# Designing a nanobody against a transglycosylase SLT domain protein

The target was a transglycosylase SLT domain-containing protein from a marine sediment metagenome.

Target sequence: MALGGTVSYTALGEIVAGYDWPTNEAFQVVDCESRWNPLAVSWAGSRGLMQLMPVHAWRFAARGWDYWTDVFVPERNVAIGYELWLEQGWIPWDCY

Starting nanobody, numbered sequentially: EVQLVESGGGLVQAGGSLRLSCVASGITLSLYTTAWYRQPPGNERDWVATIKDSDTVYADSVKGRFTVSRDNAKNTLYLQMNSLEPEDTATYYCWDKRRDIWGQGTLVTVSS

Backbone model:
């Protein structure tokens, strides 16, 4: 049941902090990109906690996921964000 | 209107060099993340390189051979490709993150 309620920064923060990127940098990027809103959609079409663009849909597909729905699942969004960070560092995120 | 136009593709011998251009209109490339992608015949688009401000990052398969640069006065992104291999044969696209737009692509064919 979905309630219009408080987003738990502790739960979302634990997901982000679970990867070995610099935690303070990752927190700043997530805060700037989505304001910790896993349902965020920008004007340009970036989606989810780390504001991933549709060009990354193949990364979701390679894991058996669907970008258009799974980009809004915090664990899946951040997993793909980490994959992108391993590949390119913070360069893909304008907020860094 | 926002538009990206790639040029500079062509047929080149293995070991050769080409420089691709991506001219932008309607957006200012220096303000946003932009990237080069390529699509080999019969395959999915592969990431090549990304530039944001003065920072660049490259796919492992092209690192040391390809260089991205940007001329802000001309609003143009470049891809310098050296030591070309047949595996580099692809249509090359520039992509702008801000508008999620692609150019039409420019074909590079590397013969052995």

All structures and binding effects described here were computed by a prediction model, not measured in a laboratory.

## Trial 1: Asp53Asn + Val57Ala

These CDR2 mutations left predicted stability essentially unchanged, so the starting design remained the parent. Binder position 53 made no steady contact as either residue. Val57 had rested against the target's Gln88 and Ile91, while the smaller alanine reached only Gln88. The binder's Thr33 gained a hydrogen bond to the target's Ile91 backbone.

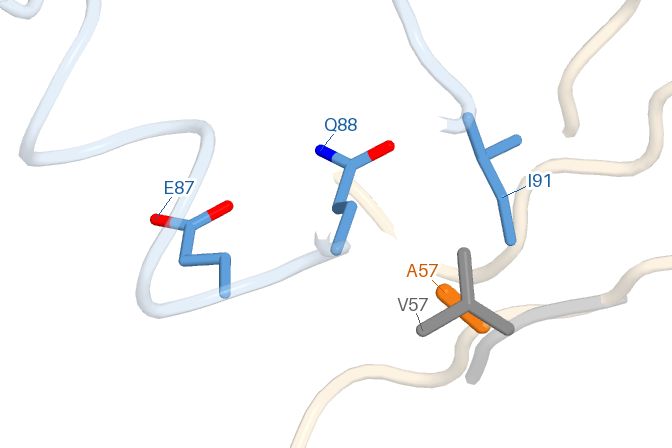
Val57Ala near the target's Glu87, Gln88 and Ile91, with the old side chain gray, the new one orange and target residues blue. The close-ups each come from a single predicted structure, whose polar contacts are dashed; the text follows the consensus of the predictions, so the two can differ.

## Trial 2: Lys97Ala

Lys97Ala, in CDR3, was predicted to destabilize the complex severely, leaving no reliable binding pose. The lysine had lain against the target's Met53, hydrogen-bonded to the Pro92 backbone and formed a salt bridge with Asp94. Alanine lacks both the long hydrocarbon stem and the charged tip, which probably explains the loss.

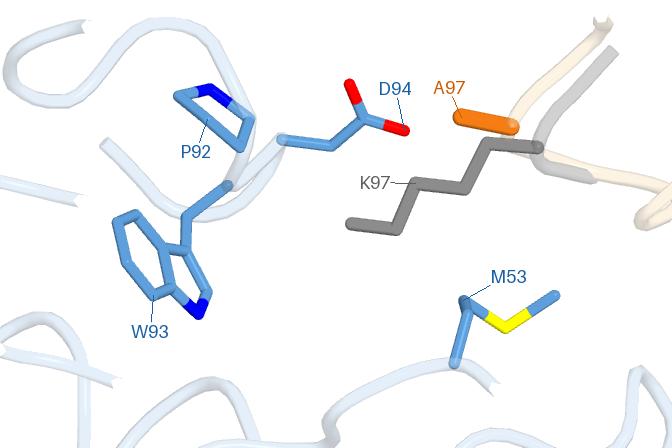
Lys97Ala beside the target's Met53, Pro92, Trp93 and Asp94.

## Trial 3: Val57Gln + Lys97Leu

The modelled interface deteriorated sharply with this pair, and the binder could not be placed with confidence. Leucine offers a nonpolar surface but cannot replace lysine's polar bonds. That was the likelier cause, although glutamine at binder position 57 may have contributed.

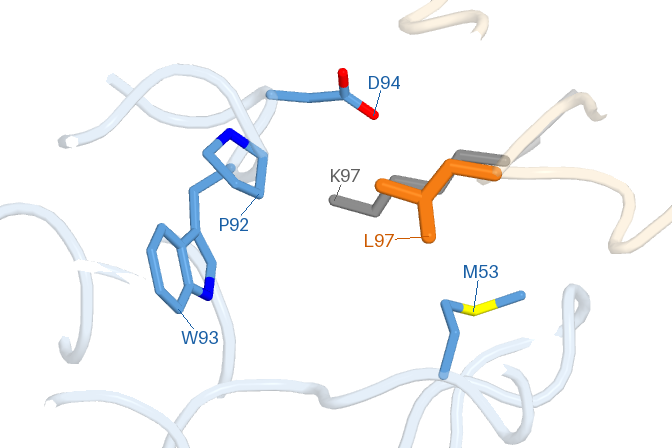
Lys97Leu overlaid on the parent's pose, with the target's Met53, Pro92, Trp93 and Asp94.

## Trial 4: Thr33Ile

This CDR1 mutation was predicted to stabilize the complex greatly, and the variant became the parent. Threonine had hydrogen-bonded to the target's Asp94, whereas isoleucine packed along the loop formed by Pro92, Trp93 and Asp94. Covering this partly hydrophobic surface appeared to be worth more than the hydrogen bond.

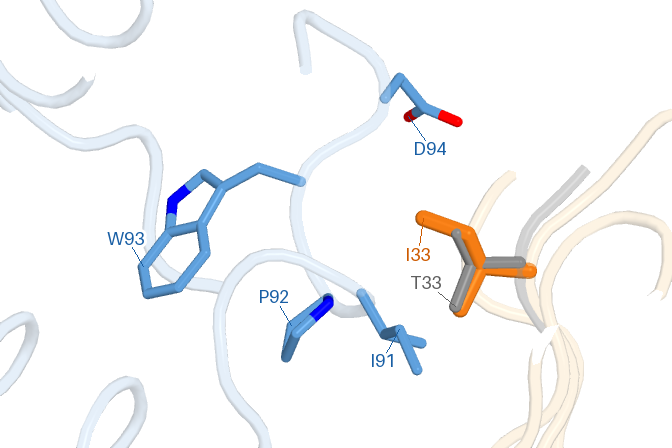
Thr33Ile beside the target's Ile91, Pro92, Trp93 and Asp94.

## Trial 5: Asp100Asn

Asp100Asn made no appreciable difference to the modelled interface and was not kept. Both versions of this CDR3 residue leaned on the target's Met53. They are nearly the same shape, so the negative charge seemed dispensable.

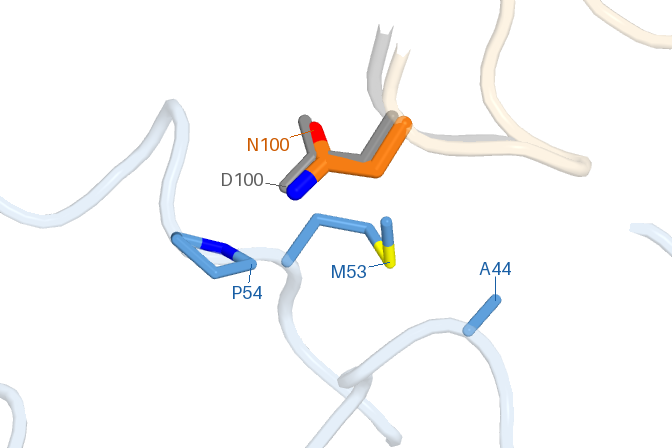
Asp100Asn near the target's Ala44, Met53 and Pro54.

## Trial 6: Ile33Trp + Thr56Phe + Lys97Gly

Together, these mutations were predicted to be strongly destabilizing, and no convincing pose emerged. Glycine removed the binder's Lys97 side chain, which could have been enough alone. The bulky rings replacing Ile33 and Thr56, a CDR2 residue that only grazed the target's Ile91, could not be judged separately.

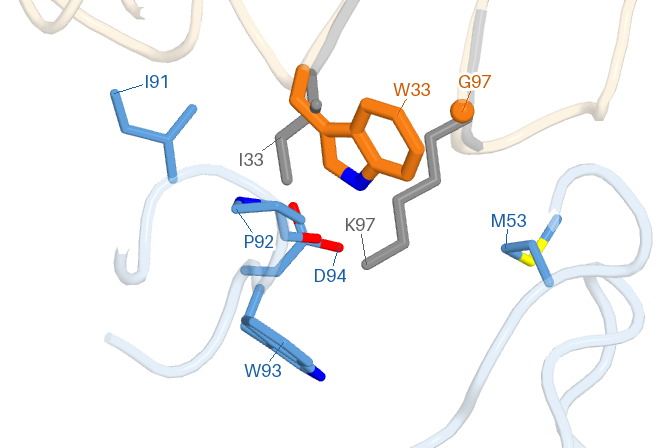
Ile33Trp and Lys97Gly overlaid on the parent's pose, with the target's Met53 and Ile91 through Asp94.

## Trial 7: Asp55Asn

The modelled interface held steady with Asp55Asn, and the parent stayed. Either side chain at this CDR2 position rested on the target's Ile91, a nonpolar neighbour that offers a charge no partner.

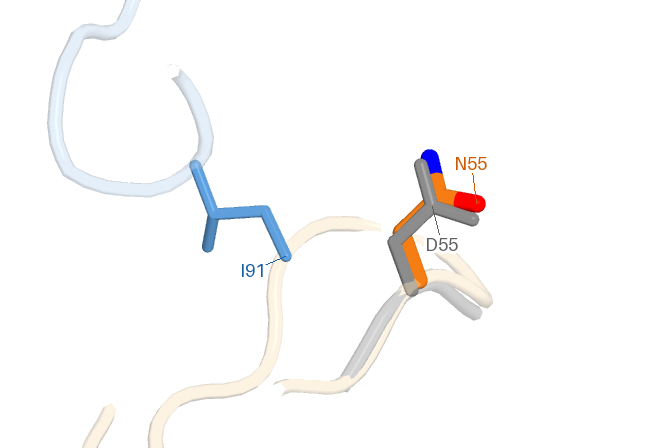
Asp55Asn beside the target's Ile91.

## Trial 8: Ile33Val + Thr50Phe

A large predicted destabilization followed these mutations, with no dependable pose. The binder's Thr50, in CDR2, had hydrogen-bonded to the target's Gln88 and packed against Ile91. Phenylalanine cannot make that bond and may have crowded the site, while valine shortened the nonpolar side chain at binder position 33. Either could have been responsible.

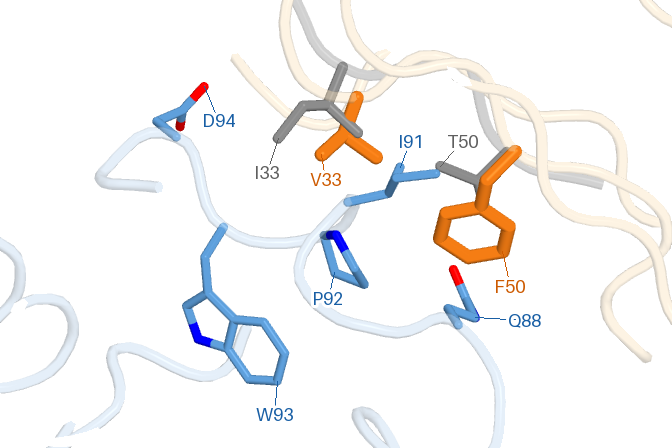
Ile33Val and Thr50Phe overlaid on the parent's pose, with the target's Gln88 and Ile91 through Asp94.

## Trial 9: Tyr32His + Thr34Met + Arg99Asn

The modelled interface improved with this trio, which was carried forward. Binder positions 32 and 34, in CDR1, had no steady target contact before or after, and position 99, in CDR3, still only brushed the target's Trp43. Nearby, the binder's Arg98 gained a salt bridge to the target's Asp94, while Lys97 lost its hydrogen bond to the target's Pro92 backbone. The benefit may have been indirect, and no single mutation could be credited.

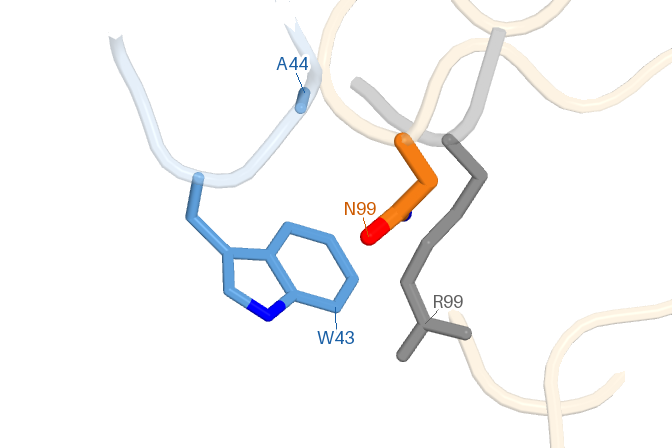
Arg99Asn near the target's Trp43 and Ala44.

## Trial 10: Ile33Thr

Restoring threonine was predicted to destabilize the complex substantially, so isoleucine stayed. The hydrogen bond to the target's Asp94 returned, but the packing along Pro92 through Asp94 disappeared, as did the salt bridge from the binder's Arg98. This supported the idea that binder position 33 needed nonpolar bulk.

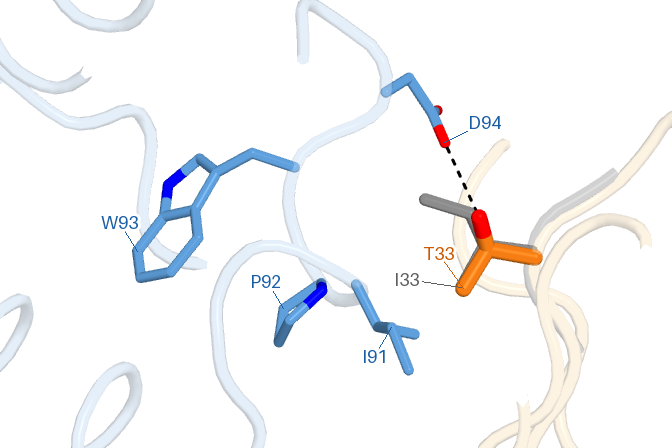
Ile33Thr beside the target's Ile91, Pro92, Trp93 and Asp94.

## Trial 11: Asp55Glu + Asn99Ser

Predicted stability hardly moved with this pair, and neither mutation was kept. Glutamate maintained the contact with the target's Ile91, while serine gave up the faint touch on Trp43. The binder's Lys52 and Lys97 gained hydrogen bonds to the backbones of the target's Tyr96 and Pro92, respectively, without a net benefit.

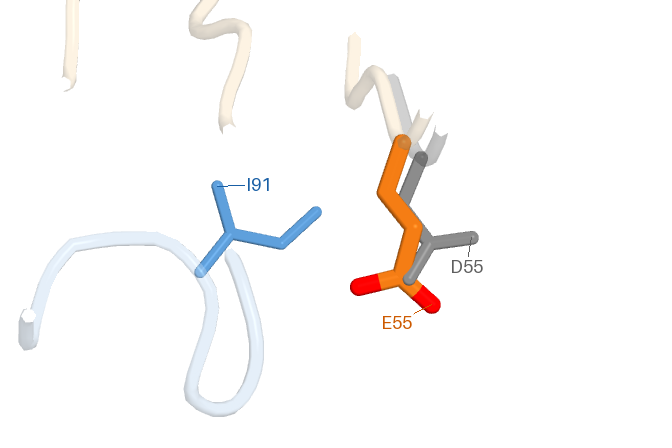
Asp55Glu beside the target's Ile91.

## Trial 12: Ile33His + Lys97Leu + Arg98Asp

With these mutations the modelled interface deteriorated drastically, and the pose became uncertain. The binder's Lys97 and Arg98 had both formed salt bridges with the target's Asp94. Removing their positive charges and adding a negative one probably made that neighbourhood unfavorable, though losing Ile33 may also have mattered.

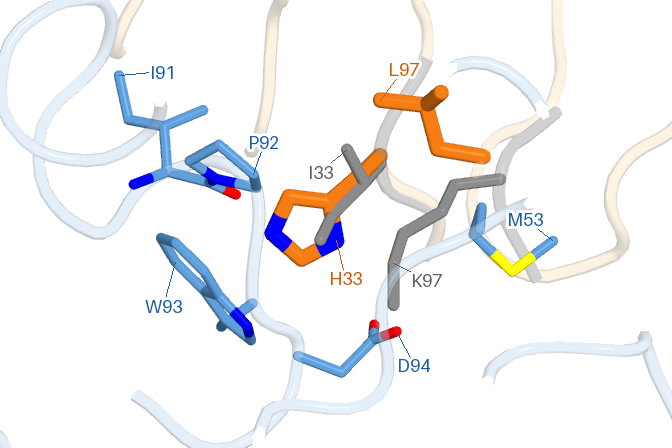
Ile33His and Lys97Leu overlaid on the parent's pose, with the target's Met53 and Ile91 through Asp94.

## Trial 13: Ile33Glu + Lys52Tyr + Asp55Glu

This combination was predicted to destabilize the complex heavily, yielding no trustworthy pose. Glutamate at binder position 33 would bring a negative charge close to the target's Asp94. Tyrosine displaced CDR2's Lys52, which had packed on the target's Ile91 and hydrogen-bonded to the Trp93 backbone. Asp55Glu, tolerated in trial 11, was the least likely culprit.

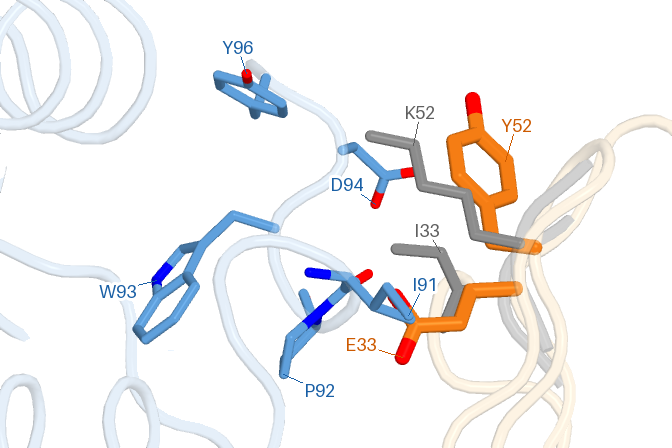
Ile33Glu and Lys52Tyr overlaid on the parent's pose, with the target's Ile91 through Asp94 and Tyr96.

## Trial 14: Ile33Ser

Ile33Ser caused a marked deterioration of the modelled interface. Serine hydrogen-bonded to the target's Ile91 backbone and, through its own backbone, to Asp94, but isoleucine's packing was gone. The binder's Lys97 also lost its salt bridge, and Lys52 its bond to the target's Trp93. New packing by the binder's Lys52 and Asn99 evidently did not compensate.

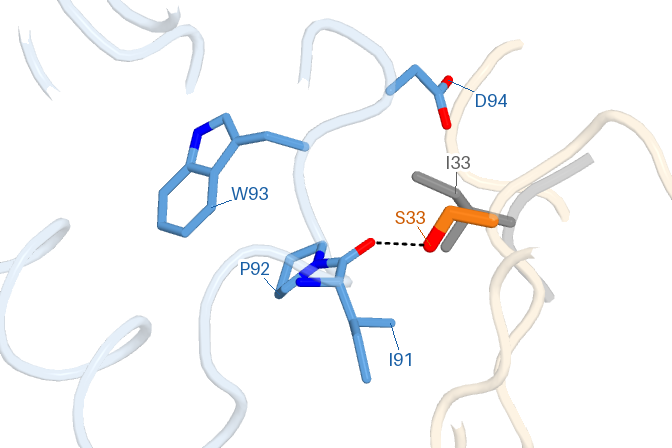
Ile33Ser beside the target's Ile91, Pro92, Trp93 and Asp94.

## Trial 15: Asp100Gln

Glutamine here was predicted to destabilize the complex considerably. It kept aspartate's contact with the target's Met53 and also reached Pro54, so the contacts did not explain the result. Since the equally neutral asparagine had been tolerated, the extra length was a more plausible problem than the lost charge.

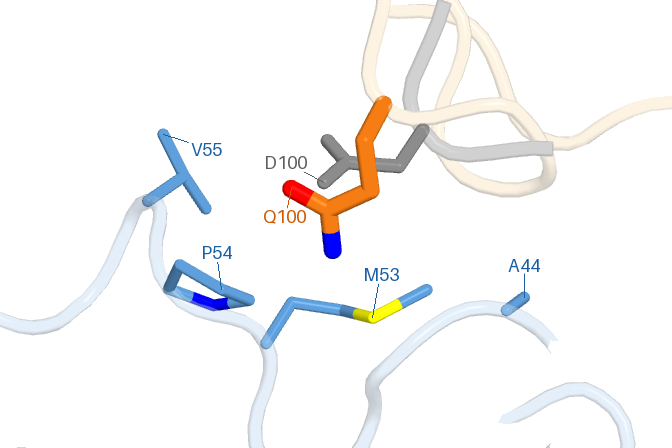
Asp100Gln near the target's Ala44, Met53, Pro54 and Val55.

## Trial 16: Trp95Met

The modelled interface deteriorated badly with Trp95Met, and no pose could be trusted. This CDR3 tryptophan had packed against the target's Met53 and Val55. Methionine is also hydrophobic, but its thin, flexible chain probably could not substitute for a broad, rigid ring.

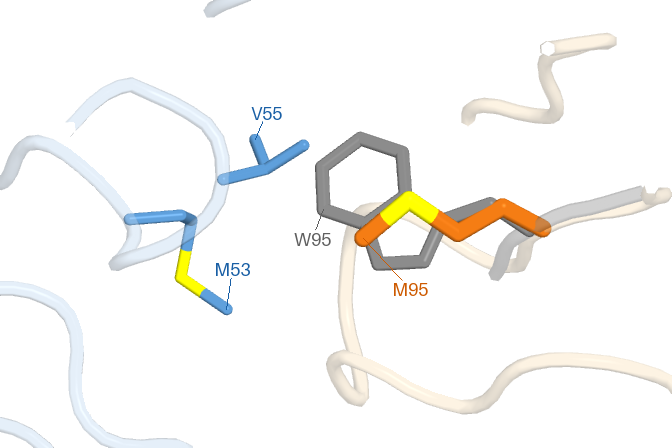
Trp95Met overlaid on the parent's pose, with the target's Met53 and Val55.

## Trial 17: Leu31Gly + Asp100Asn

This pair was predicted to stabilize the complex and gave the new parent. Leu31, in CDR1, had made no steady contact, whereas glycine lightly touched the target's Asp94. Asparagine kept the packing on the target's Met53. The binder's Lys97 regained its bond to the target's Pro92 backbone, while Arg98 lost its salt bridge. Asp100Asn had been neutral in an earlier parent, hinting that glycine helped, perhaps by letting the loop adjust, but Leu31Gly was never tried alone.

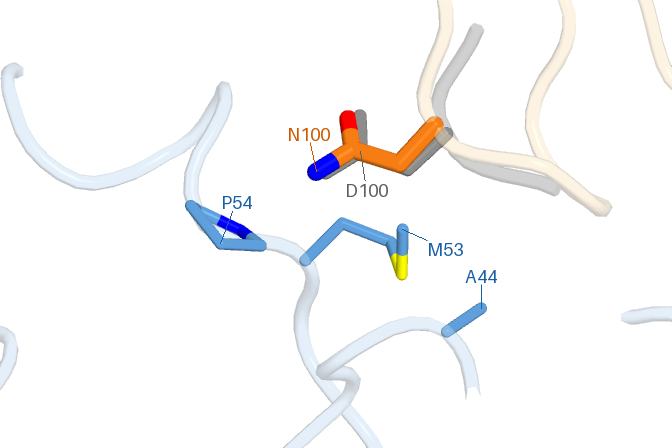
Asp100Asn near the target's Ala44, Met53 and Pro54.

## Trial 18: Thr56Ile + Asn100Gln

These mutations brought a steep drop in predicted stability. Binder position 56 still barely met the target's Ile91, while glutamine again extended from the target's Met53 to Pro54. The resemblance to trial 15 pointed to glutamine, without clearing isoleucine.

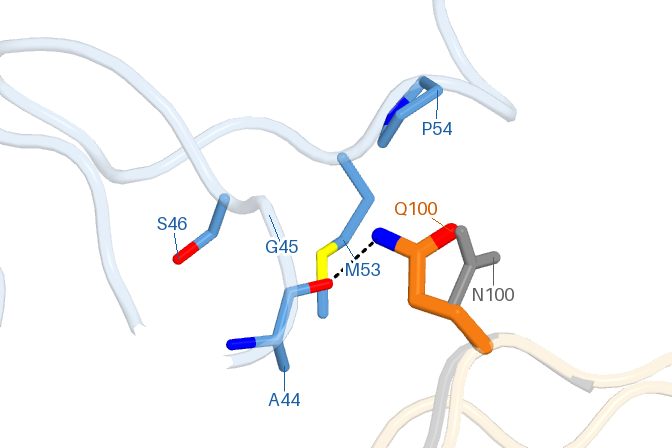
Asn100Gln near the target's Ala44, Gly45, Ser46, Met53 and Pro54.

## Trial 19: Ile33Thr

In this parent, Ile33Thr made the modelled interface deteriorate greatly. Threonine exchanged isoleucine's packing for hydrogen bonds to the target's Asp94 and Ile91 backbone. The binder's Asn99 settled against the target's Trp43, but Lys97 lost its bond to the target's Pro92. Once more, polar bonds seemed a poor replacement for nonpolar coverage.

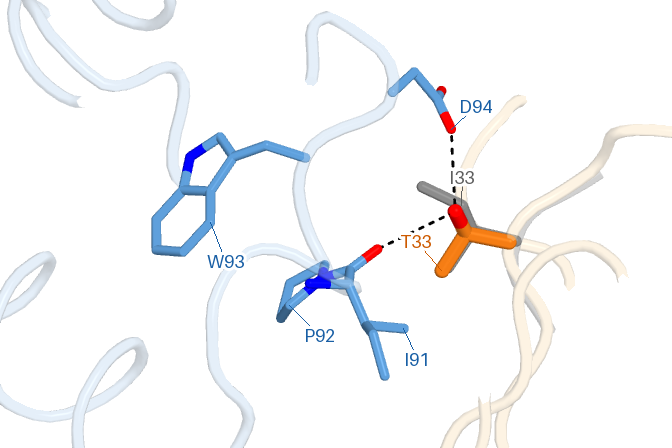
Ile33Thr beside the target's Ile91, Pro92, Trp93 and Asp94.

## The final design

The best design came from trial 17 and carried Leu31Gly + Tyr32His + Thr33Ile + Thr34Met + Arg99Asn + Asp100Asn. It was predicted to form a far more stable complex than the starting nanobody, with a confidently modelled interface.

Final sequence: EVQLVESGGGLVQAGGSLRLSCVASGITLSGHIMAWYRQPPGNERDWVATIKDSDTVYADSVKGRFTVSRDNAKNTLYLQMNSLEPEDTATYYCWDKRNNIWGQGTLVTVSS

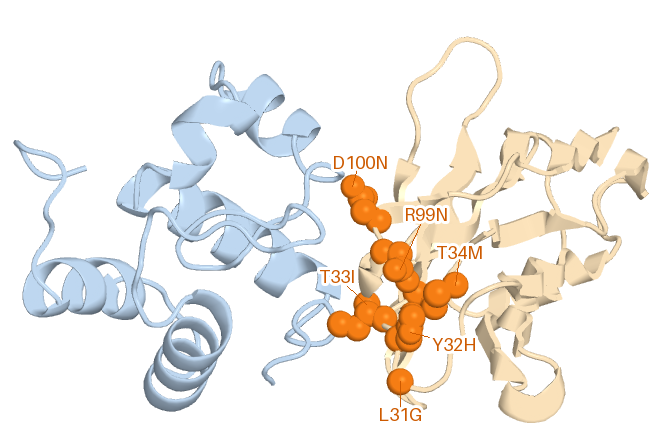
The final complex, with the target pale blue, the binder pale orange and side chains that differ from the start shown as orange spheres.

## What this target wants from a binder

Along the target's Pro92 to Asp94 loop, the predictions favored isoleucine at binder position 33 over small polar residues, even ones that made hydrogen bonds. They also favored Lys97, whose stem lay on the target's Met53 while its tip engaged Pro92 and Asp94. Every variant lacking it fared much worse.

Over the target's Met53 and Val55, the models preferred a large aromatic at binder position 95 and a short side chain, aspartate or asparagine, at 100. The binder's framework residues Tyr37 and Trp102 also covered the target's Val55, and Trp47 covered Glu87 and Gln88, though none was mutated. The binder's Thr50, Lys52, Asp55 and Val57 gathered around the target's Ile91. Positions 55 and 57 tolerated modest changes, whereas aromatics at 50 or 52 appeared only in poorly faring combinations.

The predictions argued against replacing the binder's Lys97, trading Trp95 for a slimmer residue, lengthening position 100 to glutamine or putting serine or threonine at 33. Less directly, they discouraged negative charge near the target's Asp94.